The starting design is an antibody Fv set against a histidine phosphotransferase from Sphingobacteriaceae.

Target sequence: MREKDVTIDLSYLQDLASDNKDFMVEMIDVFLLQTPNYLAVLEEGVVSKNFKTIADASHKIKPTLTFMGVASAKETITEMESWARKEENYEGILNDFNSLKEVFKTIYVKLEEKKSEFLAND

Starting design: VH: QVQLVQSGAEVKKPGASVKVSCKASGYTFTHSQLHWVRQAPGQGLEWMGRIRLKEGTVKYAPRLQDRVTMTRDTSTSTVYMELSSLRSEDTAVYYCARIDFVKSSSGEINDYWGQGTTVTVSS VL: DVVMTQSPLSLPVTLGQPASISCKSSQSIDSEFINLLLNWFQQRPGQSPRRLIYKMSKLDSGVPDRFSGSGSGTDFTLKISRVEAEDVGVYYCMQGLDILYTFGQGTRLEIK

Predicted structure:
Amino acid sequence: MREKDVTIDLSYLQDLASDNKDFMVEMIDVFLLQTPNYLAVLEEGVVSKNFKTIADASHKIKPTLTFMGVASAKETITEMESWARKEENYEGILNDFNSLKEVFKTIYVKLEEKKSEFLAND
Amino acid sequence: QVQLVQSGAEVKKPGASVKVSCKASGYTFTHSQLHWVRQAPGQGLEWMGRIRLKEGTVKYAPRLQDRVTMTRDTSTSTVYMELSSLRSEDTAVYYCARIDFVKSSSGEINDYWGQGTTVTVSS
Amino acid sequence: DVVMTQSPLSLPVTLGQPASISCKSSQSIDSEFINLLLNWFQQRPGQSPRRLIYKMSKLDSGVPDRFSGSGSGTDFTLKISRVEAEDVGVYYCMQGLDILYTFGQGTRLEIK
């Protein structure tokens, strides 16, 4: 069920890379390296109830989700940023963050699977 | 060897359109994309857009998207850039270019540029 | 919108001396993506541009090794270890982080 709840659309990345599999793997590796760091900063903001930290971290995560075509996670992070900028709805932010942590675990697995497919088909 | 050969210089009046061609040779047309870049006199380079050659899909610079059209003809290995509603500030040298981020099958990594097409827009 | 800002805009250099050109991205967050899409171009007088460096630090085929590229964060540098007369021209950085490509404003290298 969780894998069915998370869709990854690599068409944006494929367009950028002109379908070059090696370049697509390089771009996926950048996501896998950097996104956990952004998510850790977001977690610090949520734990400390720091709206500015939440907003700034959410803003930084958003473009990386666009590259990987993860529409549901992008919607969630956009909602979190909006509430944090208005300094409201901490409970909604907390609920979204807890959901997002599980979603990112699935995203990492699916992207590693896509990498393996690209490398195997060489 | 890879070559990009562009059509000749154009002189246009404001409000007209111009269509510049770029003929590619010396490589397989399908897994590449071509960029259009212009340079006004004494100015820097401005990216206008790019076209993927297999599907014909395009991306345009937002400032130009209402006036620029890029097309290709795979049977002649030719790309076209059309700019409409010309203004004096559209006076520039227009380049087509192949700007790759990955090595070719021969292991080489290069870019390739056309010779440039001067478009002059004046009353 | 990503803006690439070069400095200096004019760079007079004595033959045989090193030269350094800076390029700064307005995007303050993701240097690893910008590294993969960062290029340096040279335009000699009267000629079409030519790429020297792709992926921030890798030389295009046939480019002399006196050219090098580096960067950290949003700051990127093109270096020429020993300027030769043929190096006269304008140098541009270019990035493609948001699937749209952006050039810096250019740095004119001249022999003084």

All structures here are computed, and each change in binding reflects how a structure prediction model rates that variant's interface, not a measurement. Numbering runs sequentially along each chain.

The heavy chain meets a polar stretch of the target: heavy-chain R50 and R52 form salt bridges with target D15, R52 also pairs with target D19, and heavy-chain Q33 hydrogen-bonds to target S18. The light chain covers a more hydrophobic, helical surface, with its F33 against target M27, V30, T64 and M68, and its L37 against target L16 and F23. Each candidate is built on and compared with the baseline, the best design so far.

## Candidate 1

What does heavy-chain R52Y/light-chain F33Y do?

Predicted binding is about the same, so the baseline stays. Heavy-chain Y52 rests on target D15 and S18 without arginine's salt bridges, though heavy-chain K54 now pairs with target D19. Light-chain Y33 leaves target M68, reaches F67 and hydrogen-bonds to the F31 backbone. Gains and losses may cancel.

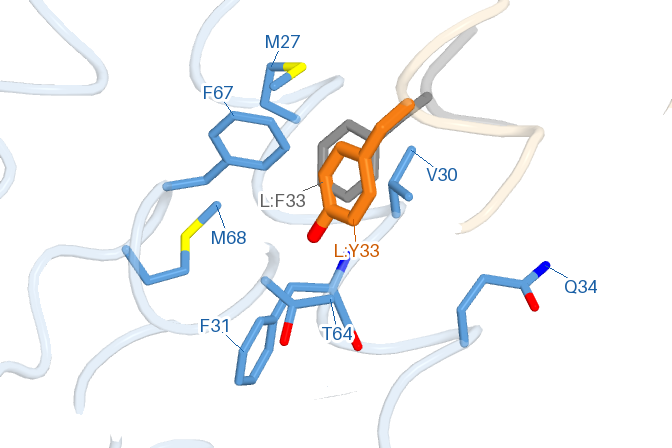
Light-chain F33Y, with the old side chain gray, the new one orange, and target residues including M27, F31 and T64 blue. In every panel, a dashed line is a polar contact in that particular model; the discussion ignores those that don't recur across predictions.

## Candidate 2

How does light-chain L37E, in CDR-L1, fare?

It is predicted to bind more weakly and is dropped. Leucine lies against target L16 and F23, where burying a carboxylate would probably be costly. The variant cannot be placed reliably, so its contacts are unknown.

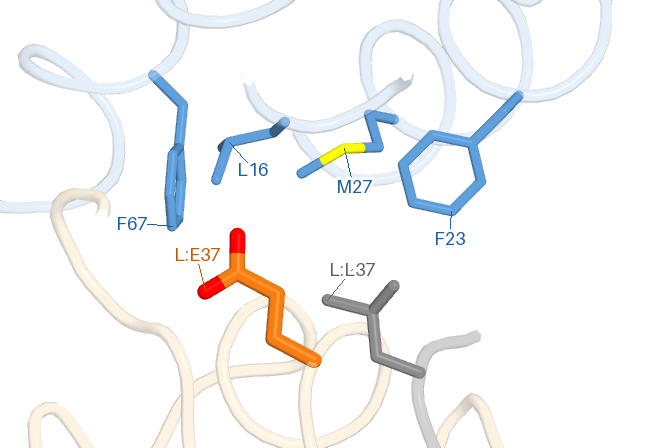
Light-chain L37E beside target L16, F23, M27 and F67.

## Candidate 3

What follows from heavy-chain Q33Y/light-chain I29D?

The pair is predicted to bind more tightly and becomes the baseline. In CDR-H1, tyrosine trades glutamine's hydrogen bond to target S18 for one to D15 and lies against S18 and D19, while heavy-chain R52 lets go of D15. Light-chain D29 touches target P63, where isoleucine had no consistent contact. The broader coverage may explain the gain, but neither swap is isolated.

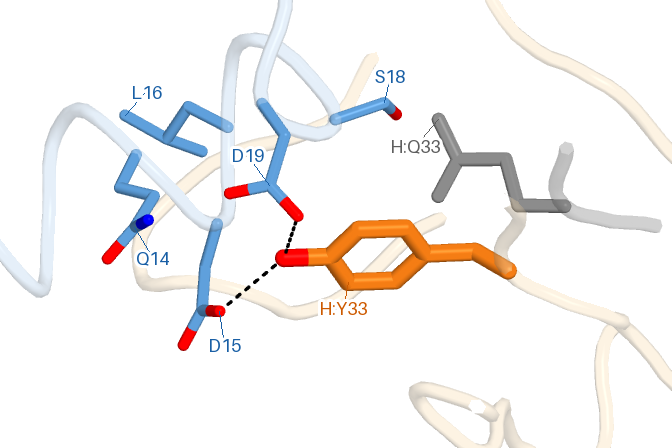
Heavy-chain Q33Y beside target D15, S18 and D19.

## Candidate 4

How does light-chain F33Y/K55Y/Y101G compare?

It is a poorer predicted binder and is set aside. Light-chain Y33 again bonds to the target F31 backbone, but Y55 lacks lysine's salt bridge to target E26, and G101 loses tyrosine's hydrogen bond to the target D15 backbone. New salt bridges, from light-chain K58 to target E26 and heavy-chain K103 to target D22, apparently fail to compensate.

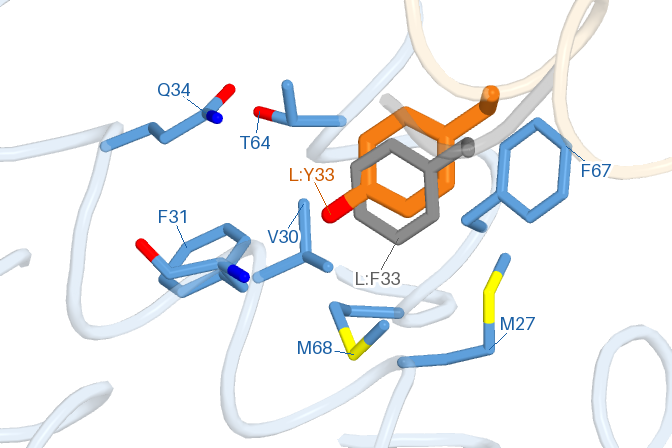
Light-chain F33Y among target M27, F31, T64 and F67.

## Candidate 5

What happens with heavy-chain Y33Q and light-chain F33L/D98I?

The candidate underperforms in silico, and the baseline holds. Restoring glutamine gives up contact with target D15 and D19 for a hydrogen bond to S18. Light-chain L33 keeps phenylalanine's partners except target F31, and light-chain I98 bonds to target Y12 only through backbone. The lost polar contacts could be responsible, though the swaps cannot be separated here.

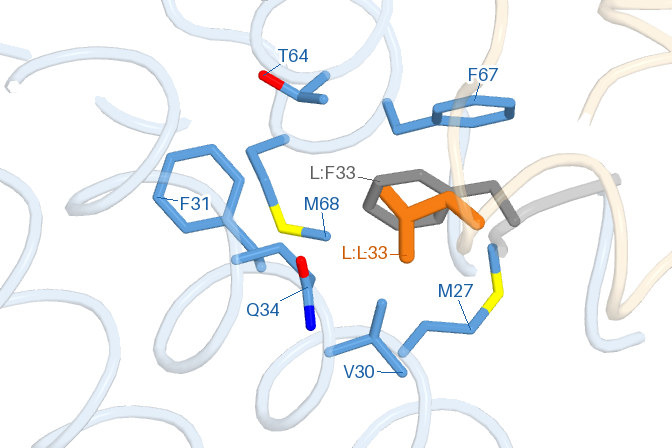
Light-chain F33L among target M27, V30, F31 and F67.

## Candidate 6

Does light-chain D98N, in CDR-L3, change anything?

Predicted binding is essentially unchanged, and the swap is not adopted. Asparagine still hydrogen-bonds to target Y12, suggesting that the charge is dispensable. Elsewhere, light-chain I99 gains target L16 while light-chain D30 loses its salt bridge to target K60.

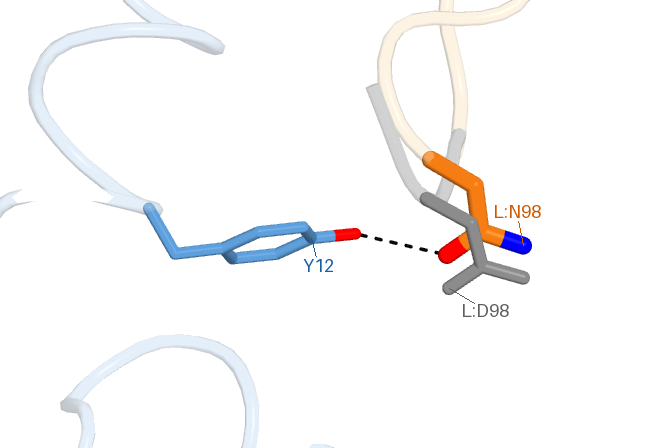
Light-chain D98N beside target Y12.

## Candidate 7

What is the effect of light-chain L37Y/L97F?

Predicted binding is far weaker, so both leucines stay. In the baseline, light-chain L37 sits against target L16 and F67, while L97 only grazes target Y12 and F67. The rings may crowd this area, but the variant has no dependable modelled placement to confirm it.

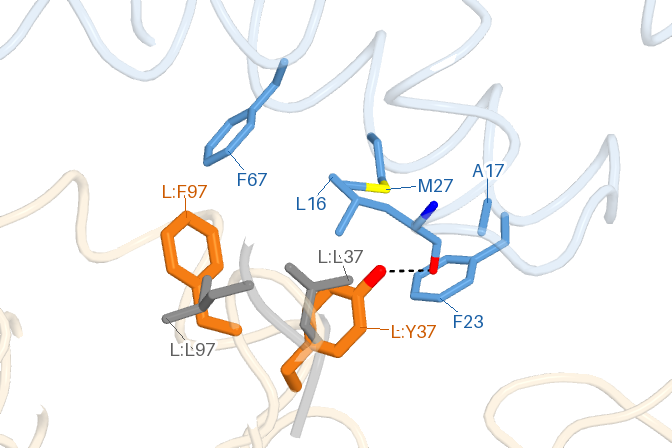
Light-chain L37Y/L97F near target L16, F23 and F67.

## Candidate 8

How does heavy-chain F101S, in CDR-H3, turn out?

It is predicted to bind about equally well, leaving the baseline in place. Serine gives up the packing against target A17, S18, N20 and F23, along with a backbone hydrogen bond to N20. Other residues may compensate: heavy-chain D100 reaches target S18, and light-chain L37 reaches target F23.

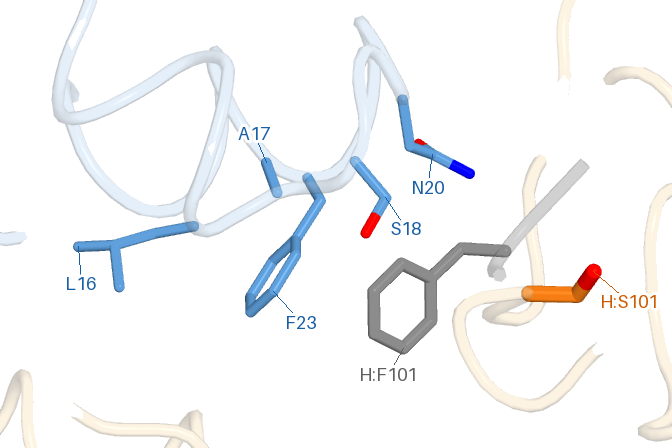
Heavy-chain F101S beside target A17, S18, N20 and F23.

## Candidate 9

What comes of light-chain F33W/D98Y?

It performs on a par with the baseline in silico and is not kept. Tryptophan touches the same target residues as phenylalanine, so the larger ring finds no new partner. Tyrosine exchanges aspartate's hydrogen bonds to target Y12 for contact with F67, possibly an even trade.

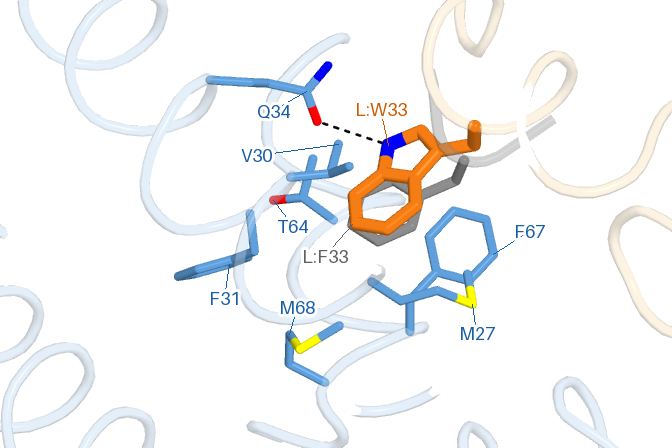
Light-chain F33W among target M27, V30, F67 and M68.

## Candidate 10

Where does light-chain I99M leave the design?

It is predicted to bind worse, and isoleucine stays. Methionine still meets target Y12 and D15, but the binder shifts, parting heavy-chain Y33 from target D19 and light-chain E32 from target V30. The stiffer, branched isoleucine may seat the Fv better.

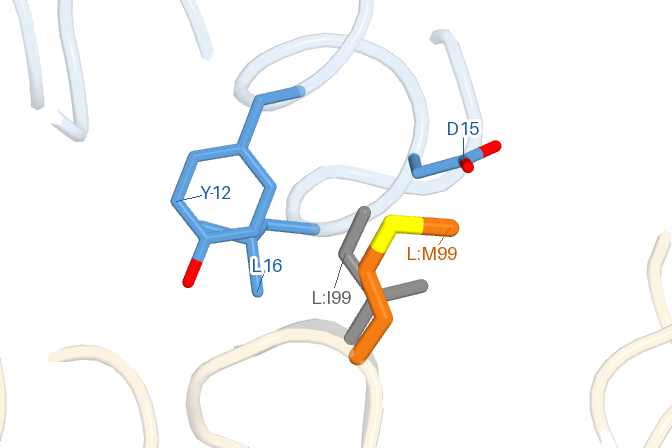
Light-chain I99M beside target Y12, D15 and L16.

## Candidate 11

What about heavy-chain V102S with light-chain G96S/D98N?

This is a better predicted binder, and all three swaps enter the baseline. The contacts do not show why. Like their predecessors, heavy-chain S102 only brushes target N20, light-chain S96 skims target L16, and light-chain N98 hydrogen-bonds to target Y12. Since D98N alone is neutral, the gain presumably involves one or both serines.

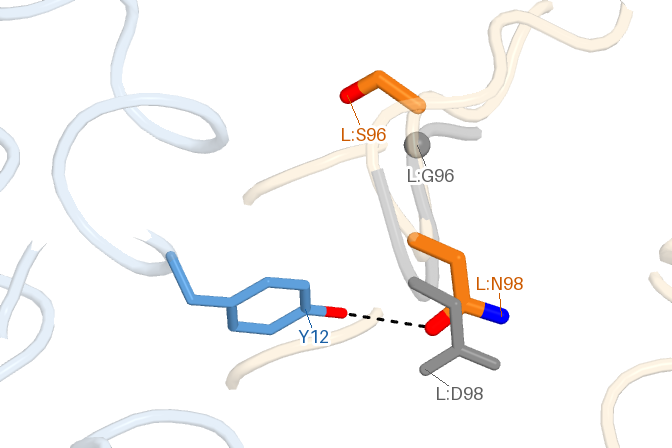
Light-chain G96S/D98N with target Y12.

## Candidate 12

How does the design respond to light-chain F33V/K55I?

It is predicted to bind far more weakly, and neither swap is kept. Valine touches only target P63 and F67, abandoning most of the patch that phenylalanine covers, probably because it is too short. In CDR-L2, isoleucine retains target F23 but cannot form lysine's salt bridge to E26. Heavy-chain R50 also loses its bridge to target D15. Either swap could drive the decline.

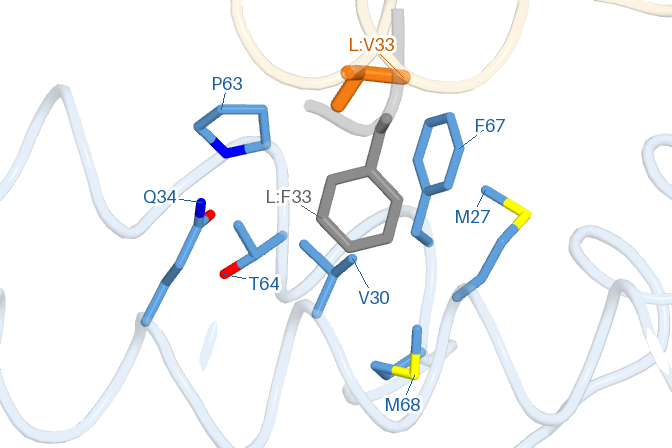
Light-chain F33V with target M27, V30, P63 and F67.

## Candidate 13

What does heavy-chain R52G/D100N bring?

The result is a much poorer predicted binder, so the baseline stands. Glycine removes the CDR-H2 salt bridge to target D19, and asparagine loses aspartate's faint contact with target S18. Heavy-chain F101 also comes away from target N20. Charge may not be the whole story, since tyrosine at position 52 is tolerated in candidate 1; lost bulk, a looser loop or D100N could contribute.

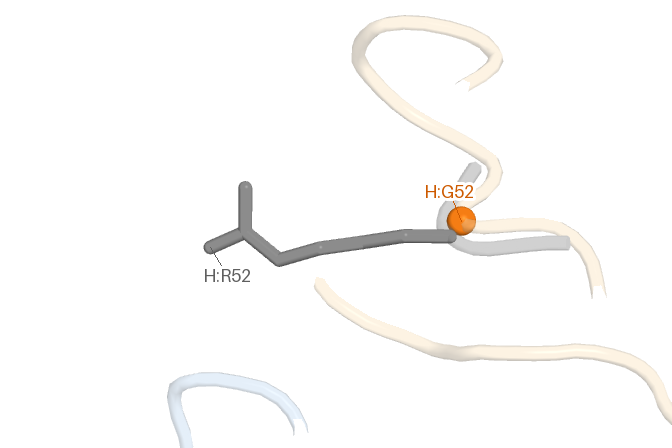
Heavy-chain R52G, with the old binder laid onto the new pose.

## Candidate 14

What does light-chain F33L do on its own?

It outperforms the baseline in silico and replaces it. Leucine keeps target M27, V30, T64 and F67 while releasing F31 and M68, and neighbouring light-chain I34 now reaches F67. A somewhat smaller hydrophobic side chain may let CDR-L1 settle more comfortably. This suggests that candidate 5 suffers from its other swaps, although the background differs.

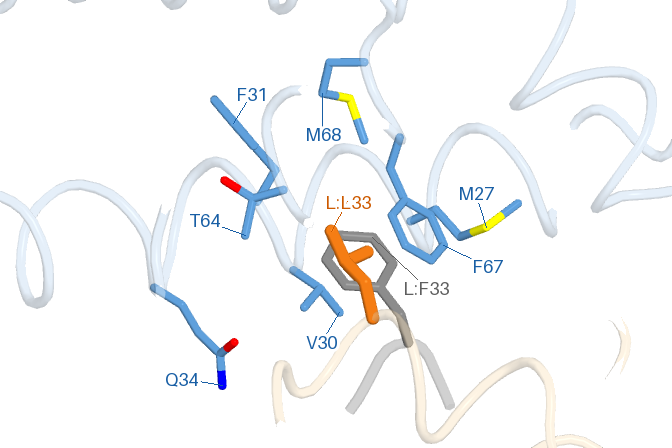
Light-chain F33L among target M27, V30, T64 and F67.

## Candidate 15

How does heavy-chain F101R with light-chain L37I/L97W fare?

Predicted binding is much weaker, and the candidate is discarded. Arginine hydrogen-bonds to the target L16 backbone but brings a charge against hydrophobic L16 and F23. Isoleucine loses leucine's hold on target L16 and only grazes M27 and F67, while tryptophan spreads from target F67 onto P63. Heavy-chain Y33 loses its hydrogen bond to target D15. A disturbed hydrophobic centre is plausible, with no single swap clearly to blame.

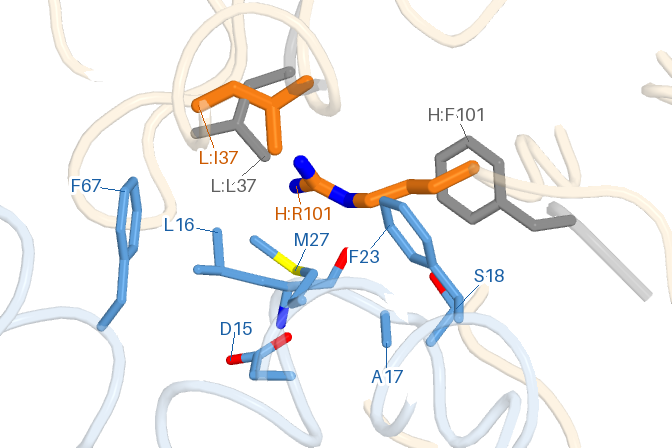
Heavy-chain F101R/light-chain L37I near target L16, F23 and F67, with the old binder laid onto the new pose.

## Candidate 16

What results from heavy-chain Y33H/F101M with light-chain L97Y?

The combination is predicted to bind worse and is not carried forward. Histidine touches target D15 and S18 without tyrosine's hydrogen bonds to D15 and D19. Methionine keeps target F23 but loses A17, and light-chain Y97 leaves target F67 for a glancing contact with Y12. Each swap gives something up, so any could contribute.

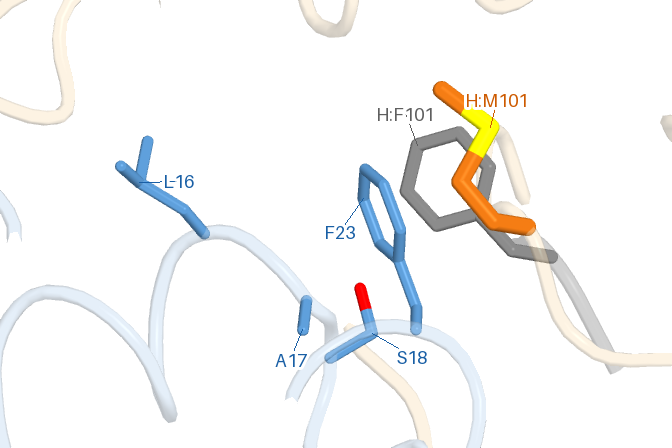
Heavy-chain F101M beside target L16, A17, S18 and F23.

## Candidate 17

How does light-chain L97Y behave alone?

It underperforms in silico, so leucine remains. Tyrosine loses leucine's contact with target F67 and finds no stable replacement. Despite some new packing elsewhere, heavy-chain Y33 loses its hydrogen bond to target D15, heavy-chain F101 leaves target A17, and light-chain I99 leaves target L16. The ring seems to fit poorly enough to unsettle both chains.

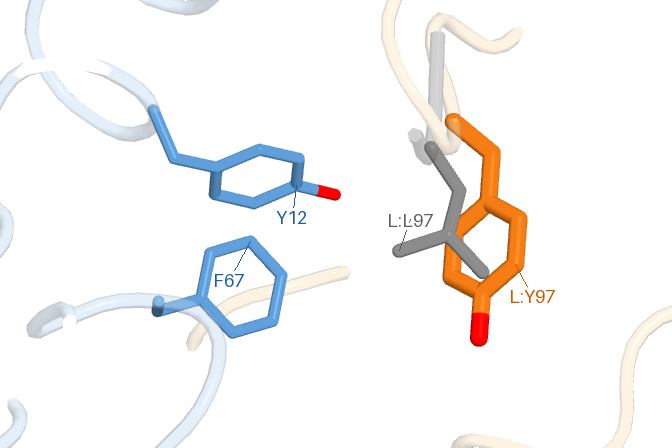
Light-chain L97Y with target Y12 and F67.

## The resulting design

The best design is candidate 14, carrying heavy-chain Q33Y/V102S and light-chain I29D/F33L/G96S/D98N. It is predicted to bind far more tightly than the starting design, and its interface is modelled with confidence.

Final design: VH: QVQLVQSGAEVKKPGASVKVSCKASGYTFTHSYLHWVRQAPGQGLEWMGRIRLKEGTVKYAPRLQDRVTMTRDTSTSTVYMELSSLRSEDTAVYYCARIDFSKSSSGEINDYWGQGTTVTVSS VL: DVVMTQSPLSLPVTLGQPASISCKSSQSDDSELINLLLNWFQQRPGQSPRRLIYKMSKLDSGVPDRFSGSGSGTDFTLKISRVEAEDVGVYYCMQSLNILYTFGQGTRLEIK

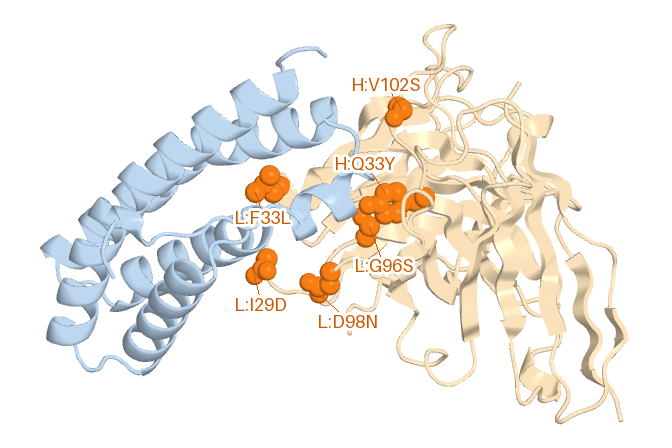
The whole final complex, with the target pale blue, the binder pale orange, and side chains that differ from the start as orange spheres.

## What this target wants

On the hydrophobic surface around target L16, M27, V30 and F67, the predictions favor medium-sized aliphatic side chains: leucine at light-chain 33, 37 and 97, and isoleucine at 99. Light-chain 33 also accommodates aromatic rings, though leucine improves on phenylalanine. Heavy-chain F101 appears less important than its contacts suggest, since serine does about as well.

Around that surface, they favor polar partners: heavy-chain Y33, R50 and R52 for target D15 and D19, light-chain K55 for target E26, light-chain D30 for target K60, and a hydrogen bond from light-chain 98 to target Y12. Heavy-chain Y33 and S102 and light-chain D29 and S96 are supported only as parts of combinations.

The predictions disfavor glutamate at light-chain 37, tyrosine at 97 and methionine at 99. With less certainty, because the swaps come in groups, they also argue against other rings at light-chain 37 or 97, valine at light-chain 33, replacing light-chain K55, and cutting heavy-chain R52 or light-chain Y101 down to glycine.